Engineer: The target is a DUF6894 domain-containing protein from Microvirga, possibly just one domain of it. Its site spans helices, strands and loops, mixing hydrophobic and acidic side chains.

Target: MRCYFHLVNDQELLADSYGIEVTDLAMAHAEALRAIQELLQEDPALEHDLIGWSLVVADGAGKSLLSLPLGGSVQSDLASRLTSCLN

Starting 73-residue minibinder: SKEAEKKRKIYEELAELVKKRIDEKRKRNPGMSKARAEILYALYRGLIQIMIRYLGPEEAAEEGLKFVNKLAQ

Analyst: Every structure and outcome here is computed, not measured. Each candidate is compared with the working design, and only improvements carry forward.

Engineer: Binder Glu38, in helix 2, rests against target Ile20. With p.Glu38Ile, which way would binding move?

Analyst: Sharply downward, by prediction, with no reliable bound arrangement. A hydrophobic neighbour apparently doesn't make this a hydrophobic position.

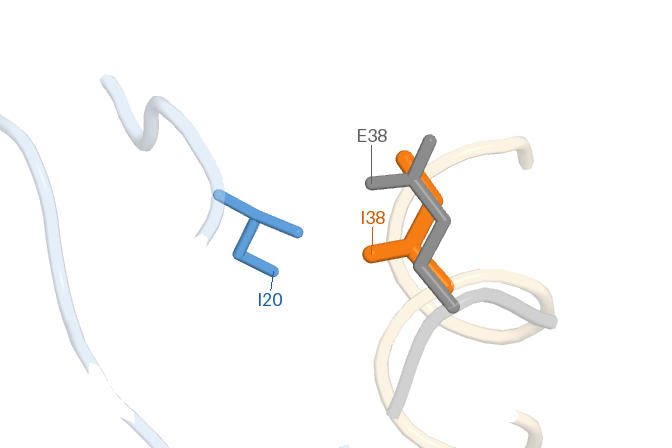
The p.Glu38Ile mutation beside target Ile20, with the old side chain gray, the new one orange and target residues blue. Dashes in these pictures mark polar contacts in a single prediction; some don't hold up in repeat predictions, and the text doesn't count them.

Engineer: Binder Gln73, at the chain's end, grazes target Glu42. Tell me whether p.Gln73Arg affects binding.

Analyst: It isn't predicted to. Arginine also only brushes that glutamate, forming no salt bridge.

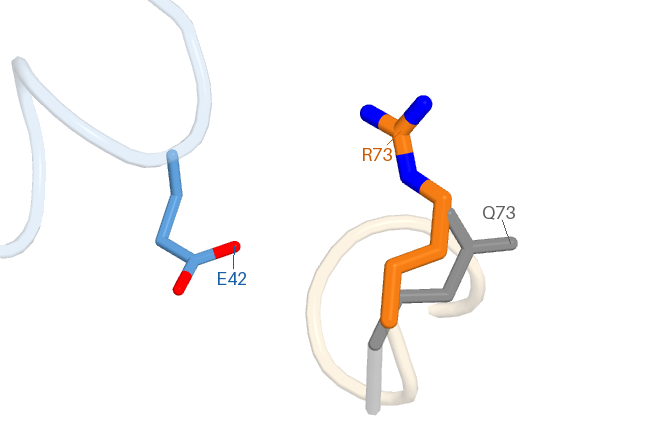
The p.Gln73Arg mutation beside target Glu42.

Engineer: Suppose we swap in p.Glu38Asp/p.Gln73Leu, at those positions by target Ile20 and Glu42. Is that an upgrade?

Analyst: More of a wash, as modelled. Aspartate keeps the Ile20 contact, while leucine finds no lasting partner. A shorter acid seems acceptable at binder position 38.

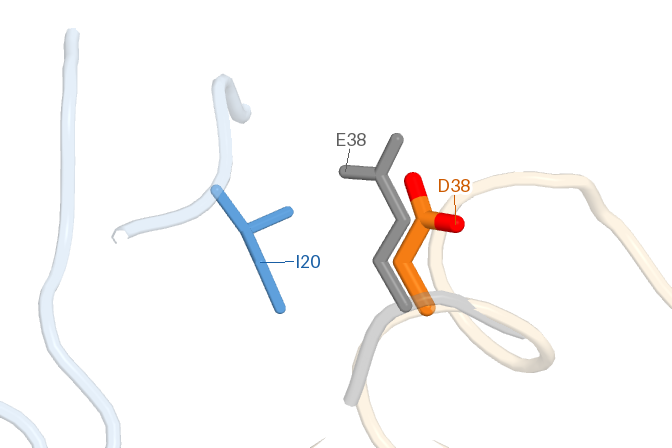
The p.Glu38Asp mutation beside target Ile20.

Engineer: Binder Ile39, in helix 2, nestles among target Phe5, Ile20, Glu31, Ala32 and Ala35. Does p.Ile39Tyr cost us anything?

Analyst: Yes, much of the predicted binding, and no dependable complex emerges. The ring is probably too large for this pocket.

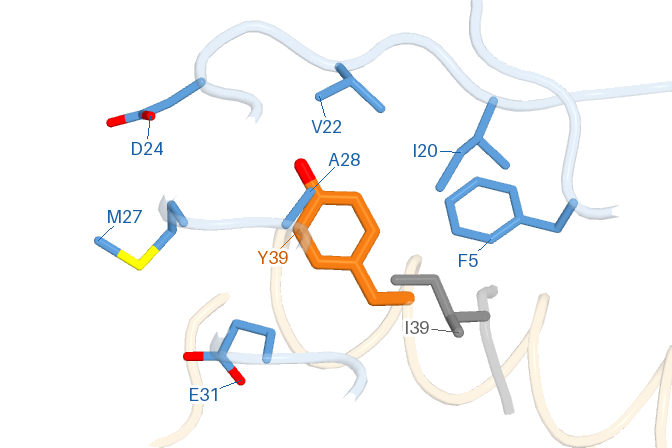
The p.Ile39Tyr mutation among target Phe5, Ile20, Met27 and Glu31.

Engineer: Nearby, binder Arg36 lies against target Glu31, Arg34 and Ala35, forming salt bridges with target Glu31 and Glu38. After p.Arg36Asp, does the binder attach better?

Analyst: No, far less well in the prediction, which cannot place it confidently. Aspartate likely turns attraction to those glutamates into repulsion.

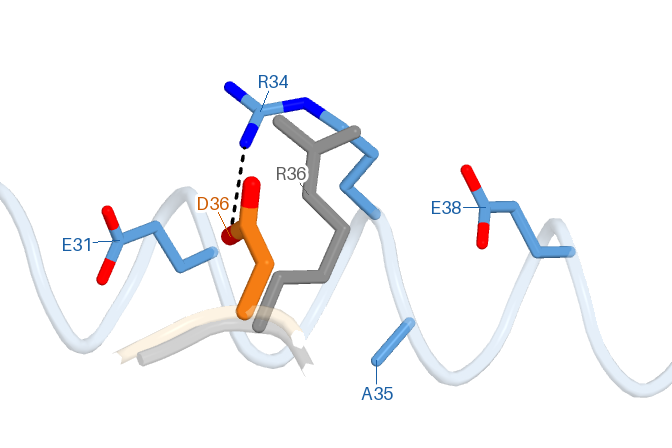
The p.Arg36Asp mutation with target Glu31, Arg34, Ala35 and Glu38.

Engineer: Further along helix 2, binder Arg53 makes a salt bridge and Tyr54 a hydrogen bond with target Glu12. Would p.Arg53Glu/p.Tyr54Phe disrupt binding?

Analyst: Yes, predicted binding suffers. The new glutamate puts like charge beside target Glu12, and phenylalanine lacks the bonding hydroxyl. Either could be responsible.

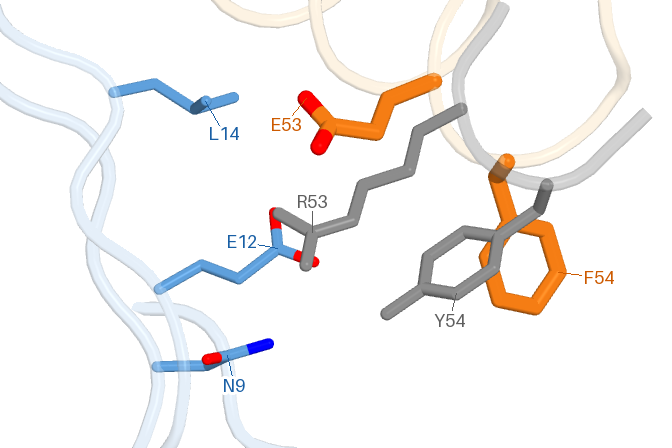
The p.Arg53Glu/p.Tyr54Phe mutations with target Asn9, Glu12 and Leu14.

Engineer: If p.Gln73Ala trims the terminal side chain that skims target Glu42, where does binding go?

Analyst: Probably nowhere; the prediction stays flat. Alanine makes no stable contact, suggesting this position contributes little.

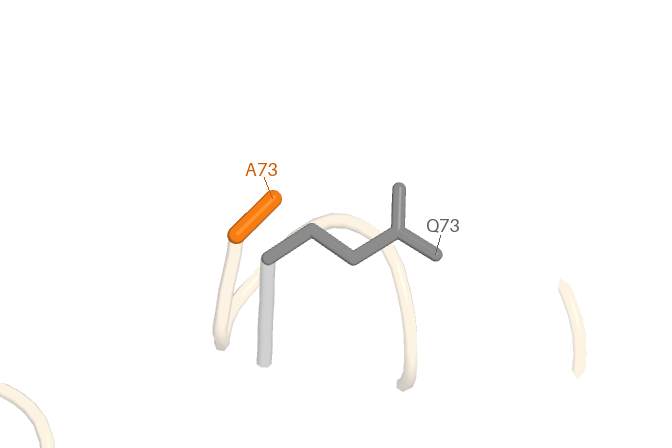
The p.Gln73Ala mutation, with no target residue close enough to draw.

Engineer: Binder Leu47, in helix 2, presses on target Leu39 and Leu50. Tell me whether p.Leu47Asn affects binding.

Analyst: It seems to: predicted binding improves, and this becomes the working design. Asparagine meets target Leu46 instead, and binder Phe67 gains contact with target Asp43. The helices may settle differently, though the contacts don't really explain why a polar residue helps.

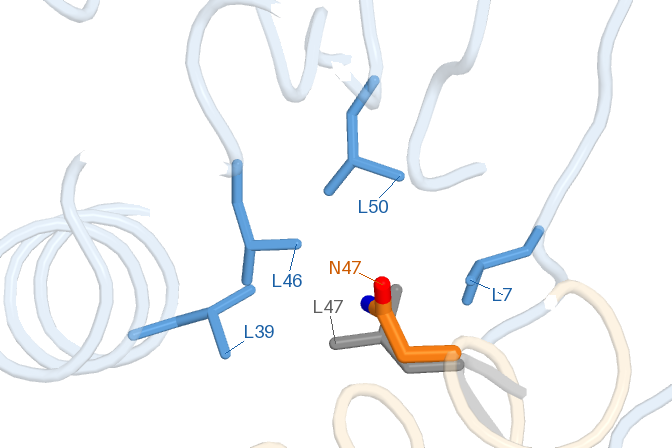
The p.Leu47Asn mutation among target Leu7, Leu39, Leu46 and Leu50.

Engineer: Binder Ile39 now touches target Phe5, Glu31, Ala32 and Ala35. Would swapping in p.Ile39Leu be an upgrade?

Analyst: No, a large predicted downgrade, without a trustworthy docked position. Leucine is the same size but branches differently, so shape appears to matter as well as volume.

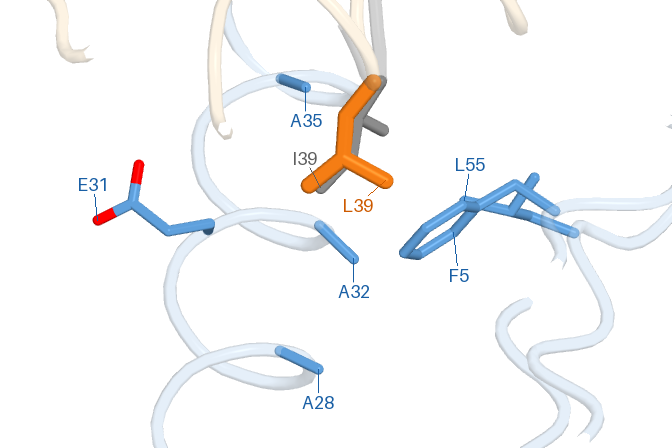
The p.Ile39Leu mutation laid onto the earlier design's pose, among target Phe5, Glu31, Ala32 and Ala35.

Engineer: Binder Arg53 pairs with target Glu12. Does p.Arg53Lys cost anything?

Analyst: No cost; modelled binding holds. Lysine keeps the packing and salt bridge, suggesting either positive side chain serves. Without a gain, arginine stays.

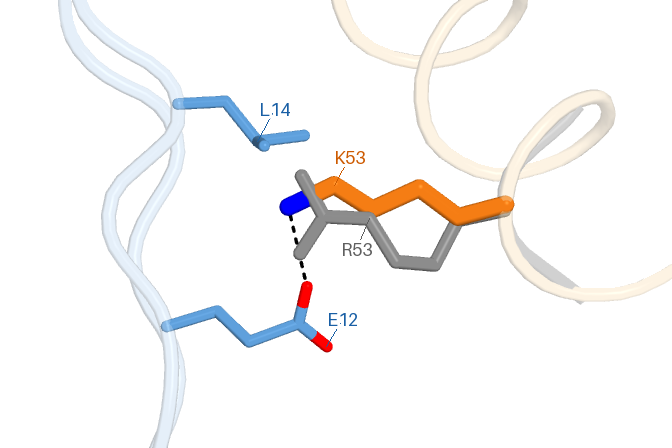
The p.Arg53Lys mutation with target Glu12 and Leu14.

Engineer: Binder Glu38 touches target Ile20, while binder Phe67, in helix 3, covers target Leu39, Asp43 and Leu46. Does the candidate with p.Glu38Leu/p.Phe67His attach better?

Analyst: No, it is predicted to attach far less well, and its placement is uncertain. The effects can't be separated, although the leucine echoes the earlier isoleucine at binder position 38.

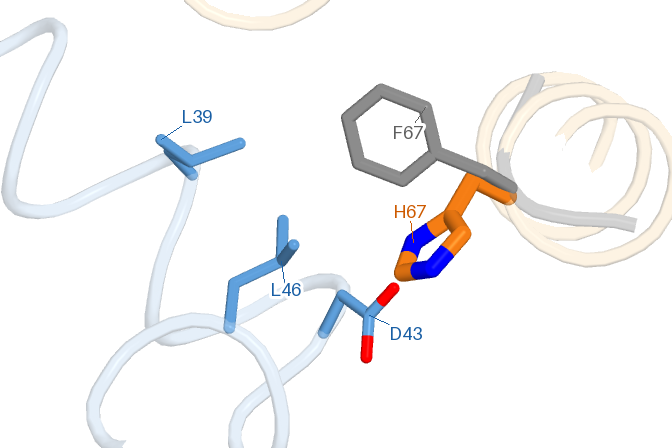
The p.Phe67His mutation with target Leu39, Asp43 and Leu46.

Engineer: Binder Ile50, in helix 2, sits against target Leu14 and Trp53. Would p.Ile50Val disrupt binding?

Analyst: Yes, computed binding weakens. Valine keeps target Trp53 but loses Leu14, probably for lack of reach. Binder Lys25 also loses its salt bridge to target Glu42.

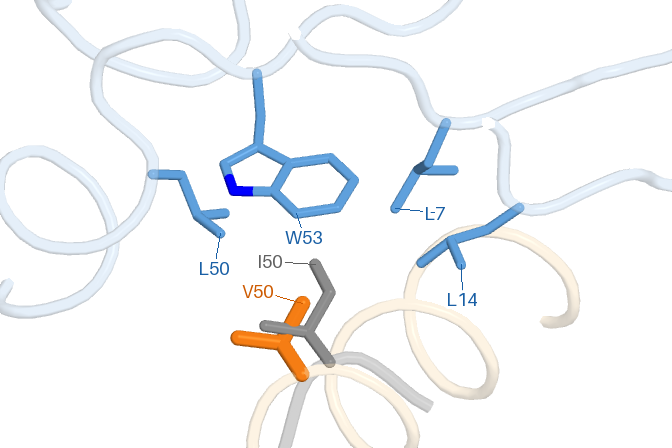
The p.Ile50Val mutation among target Leu7, Leu14, Leu50 and Trp53.

Engineer: Early in helix 2, binder Ala35 hardly reaches target Ile20, Met27 and Glu31, while binder Arg36 bridges target Glu31 and Glu38. Which way would p.Ala35Leu/p.Arg36Gln move binding?

Analyst: Strongly upward, by prediction, so both join the working design. Leucine lies against target Met27, Ala28 and Glu31. Glutamine gives up the salt bridges but still touches target Glu31, Arg34 and Ala35. Fuller packing and relief of repulsion from target Arg34 may both help; neither mutation can take sole credit.

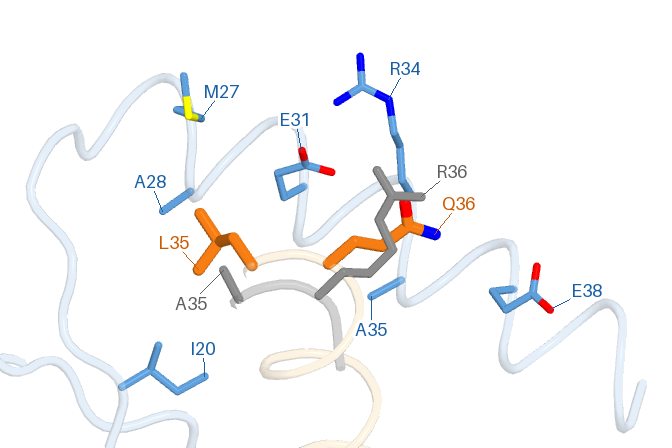
The p.Ala35Leu/p.Arg36Gln mutations with target Met27, Ala28, Glu31, Arg34 and Glu38.

Engineer: Binder Leu71, in helix 3, has no consistent target contact. Tell me whether p.Leu71Ile affects binding.

Analyst: It seems to: predicted binding weakens. Isoleucine just grazes target Glu42, while binder Tyr41 loses target Tyr18 and binder Gln49 loses target Leu14 and Ala15. Altered packing within the binder may shift helix 2.

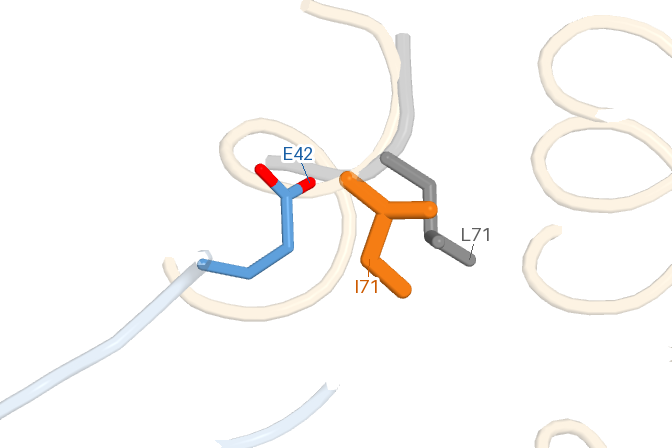
The p.Leu71Ile mutation near target Glu42.

Engineer: Binder Asn47 now only brushes target Leu7, Leu39, Leu46 and Leu50. Suppose we revert it with p.Asn47Leu. An upgrade?

Analyst: No, a predicted downgrade. Leucine regains target Leu39 and Leu50, but binder Tyr41 and Phe67 lose target Tyr18 and Leu39, respectively. Closer local packing may compromise the fit elsewhere.

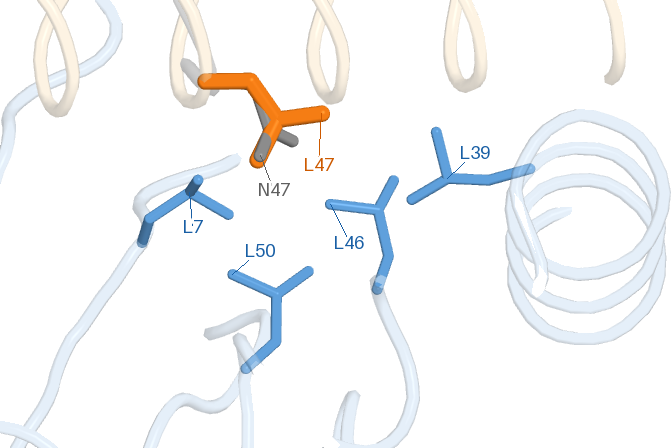
The p.Asn47Leu mutation among target Leu7, Leu39, Leu46 and Leu50.

Engineer: Binder Ile50 still contacts target Leu14 and Trp53. Does p.Ile50Met cost us anything?

Analyst: No, it gains predicted binding and enters the working design. Methionine keeps both partners and adds target Leu50. Reach is the likely reason, consistent with shorter valine doing worse.

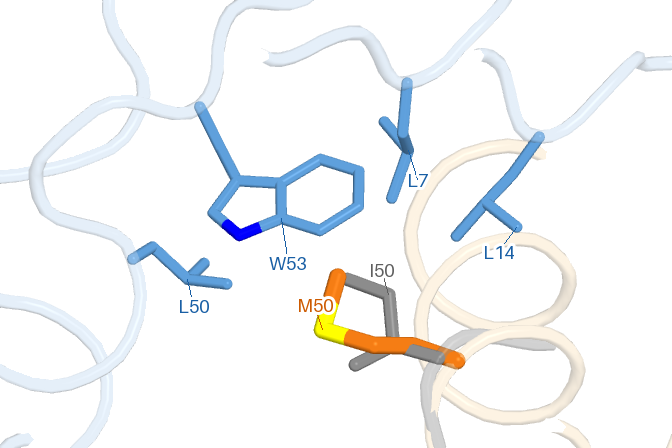
The p.Ile50Met mutation among target Leu7, Leu14, Leu50 and Trp53.

Engineer: Binder Leu35 leans on target Met27, Ala28 and Glu31. After p.Leu35Tyr, does the binder attach better?

Analyst: No, less well, as modelled. Tyrosine loses target Ala28, and binder Gln36 loses target Glu31. The ring probably fits this helical surface less snugly.

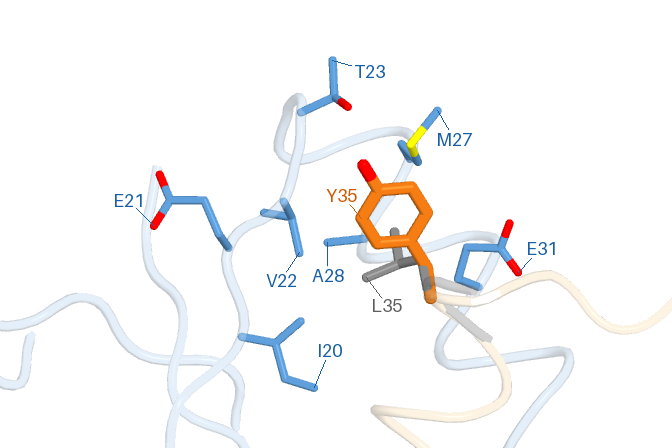
The p.Leu35Tyr mutation with target Ile20, Met27, Ala28 and Glu31.

Engineer: Binder Tyr11, in helix 1, lightly touches target Tyr18. Would p.Tyr11Phe disrupt binding?

Analyst: No, predicted binding looks undisturbed. Phenylalanine settles against target Tyr18, but that contact apparently adds little, so the mutation isn't kept.

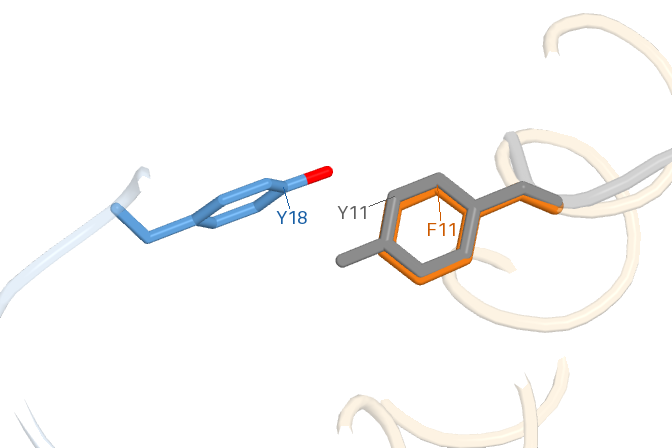
The p.Tyr11Phe mutation beside target Tyr18.

Engineer: Which design comes out best overall?

Analyst: The one carrying p.Ala35Leu/p.Arg36Gln/p.Leu47Asn/p.Ile50Met. It is predicted to bind far better than the start, with a confidently modelled interface.

Final sequence: SKEAEKKRKIYEELAELVKKRIDEKRKRNPGMSKLQAEILYALYRGNIQMMIRYLGPEEAAEEGLKFVNKLAQ

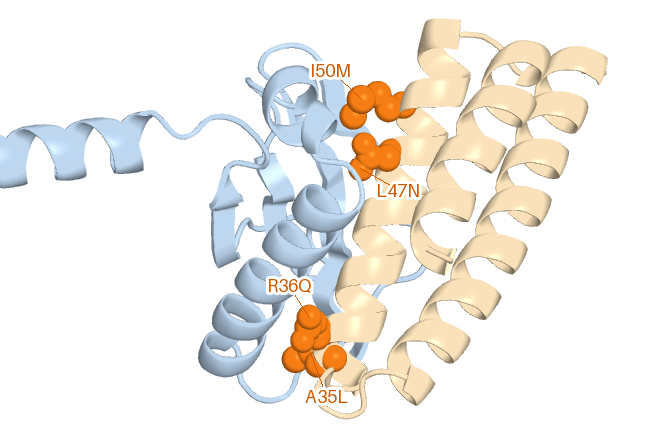
The final complex, target pale blue and binder pale orange, with side chains that differ from the start as orange spheres.

Engineer: So what does this target want from a binder?

Analyst: The predictions favor an interface carried by helix 2, with closely fitted hydrophobic side chains. Binder Ile39 fills the pocket by target Phe5, binder Leu35 covers target Met27 and Ala28, and binder Met50 reaches target Leu14, Leu50 and Trp53. From helix 3, binder Phe67 adds packing against target Leu39 and Leu46.

They also favor polar residues at particular binder positions: an acid at 38, asparagine over leucine at 47, and glutamine at 36, at least alongside Leu35. A positive residue at 53, together with binder Tyr54, suits target Glu12. Binder position 73 tolerates varied side chains, and 11 accepts tyrosine or phenylalanine.

On the binder, the predictions argue against acids facing target glutamates, hydrophobic replacements at 38, tyrosine at 35 or 39, and shortening at 50. Even exchanging leucine and isoleucine, at 39 or 71, is expected to cost binding.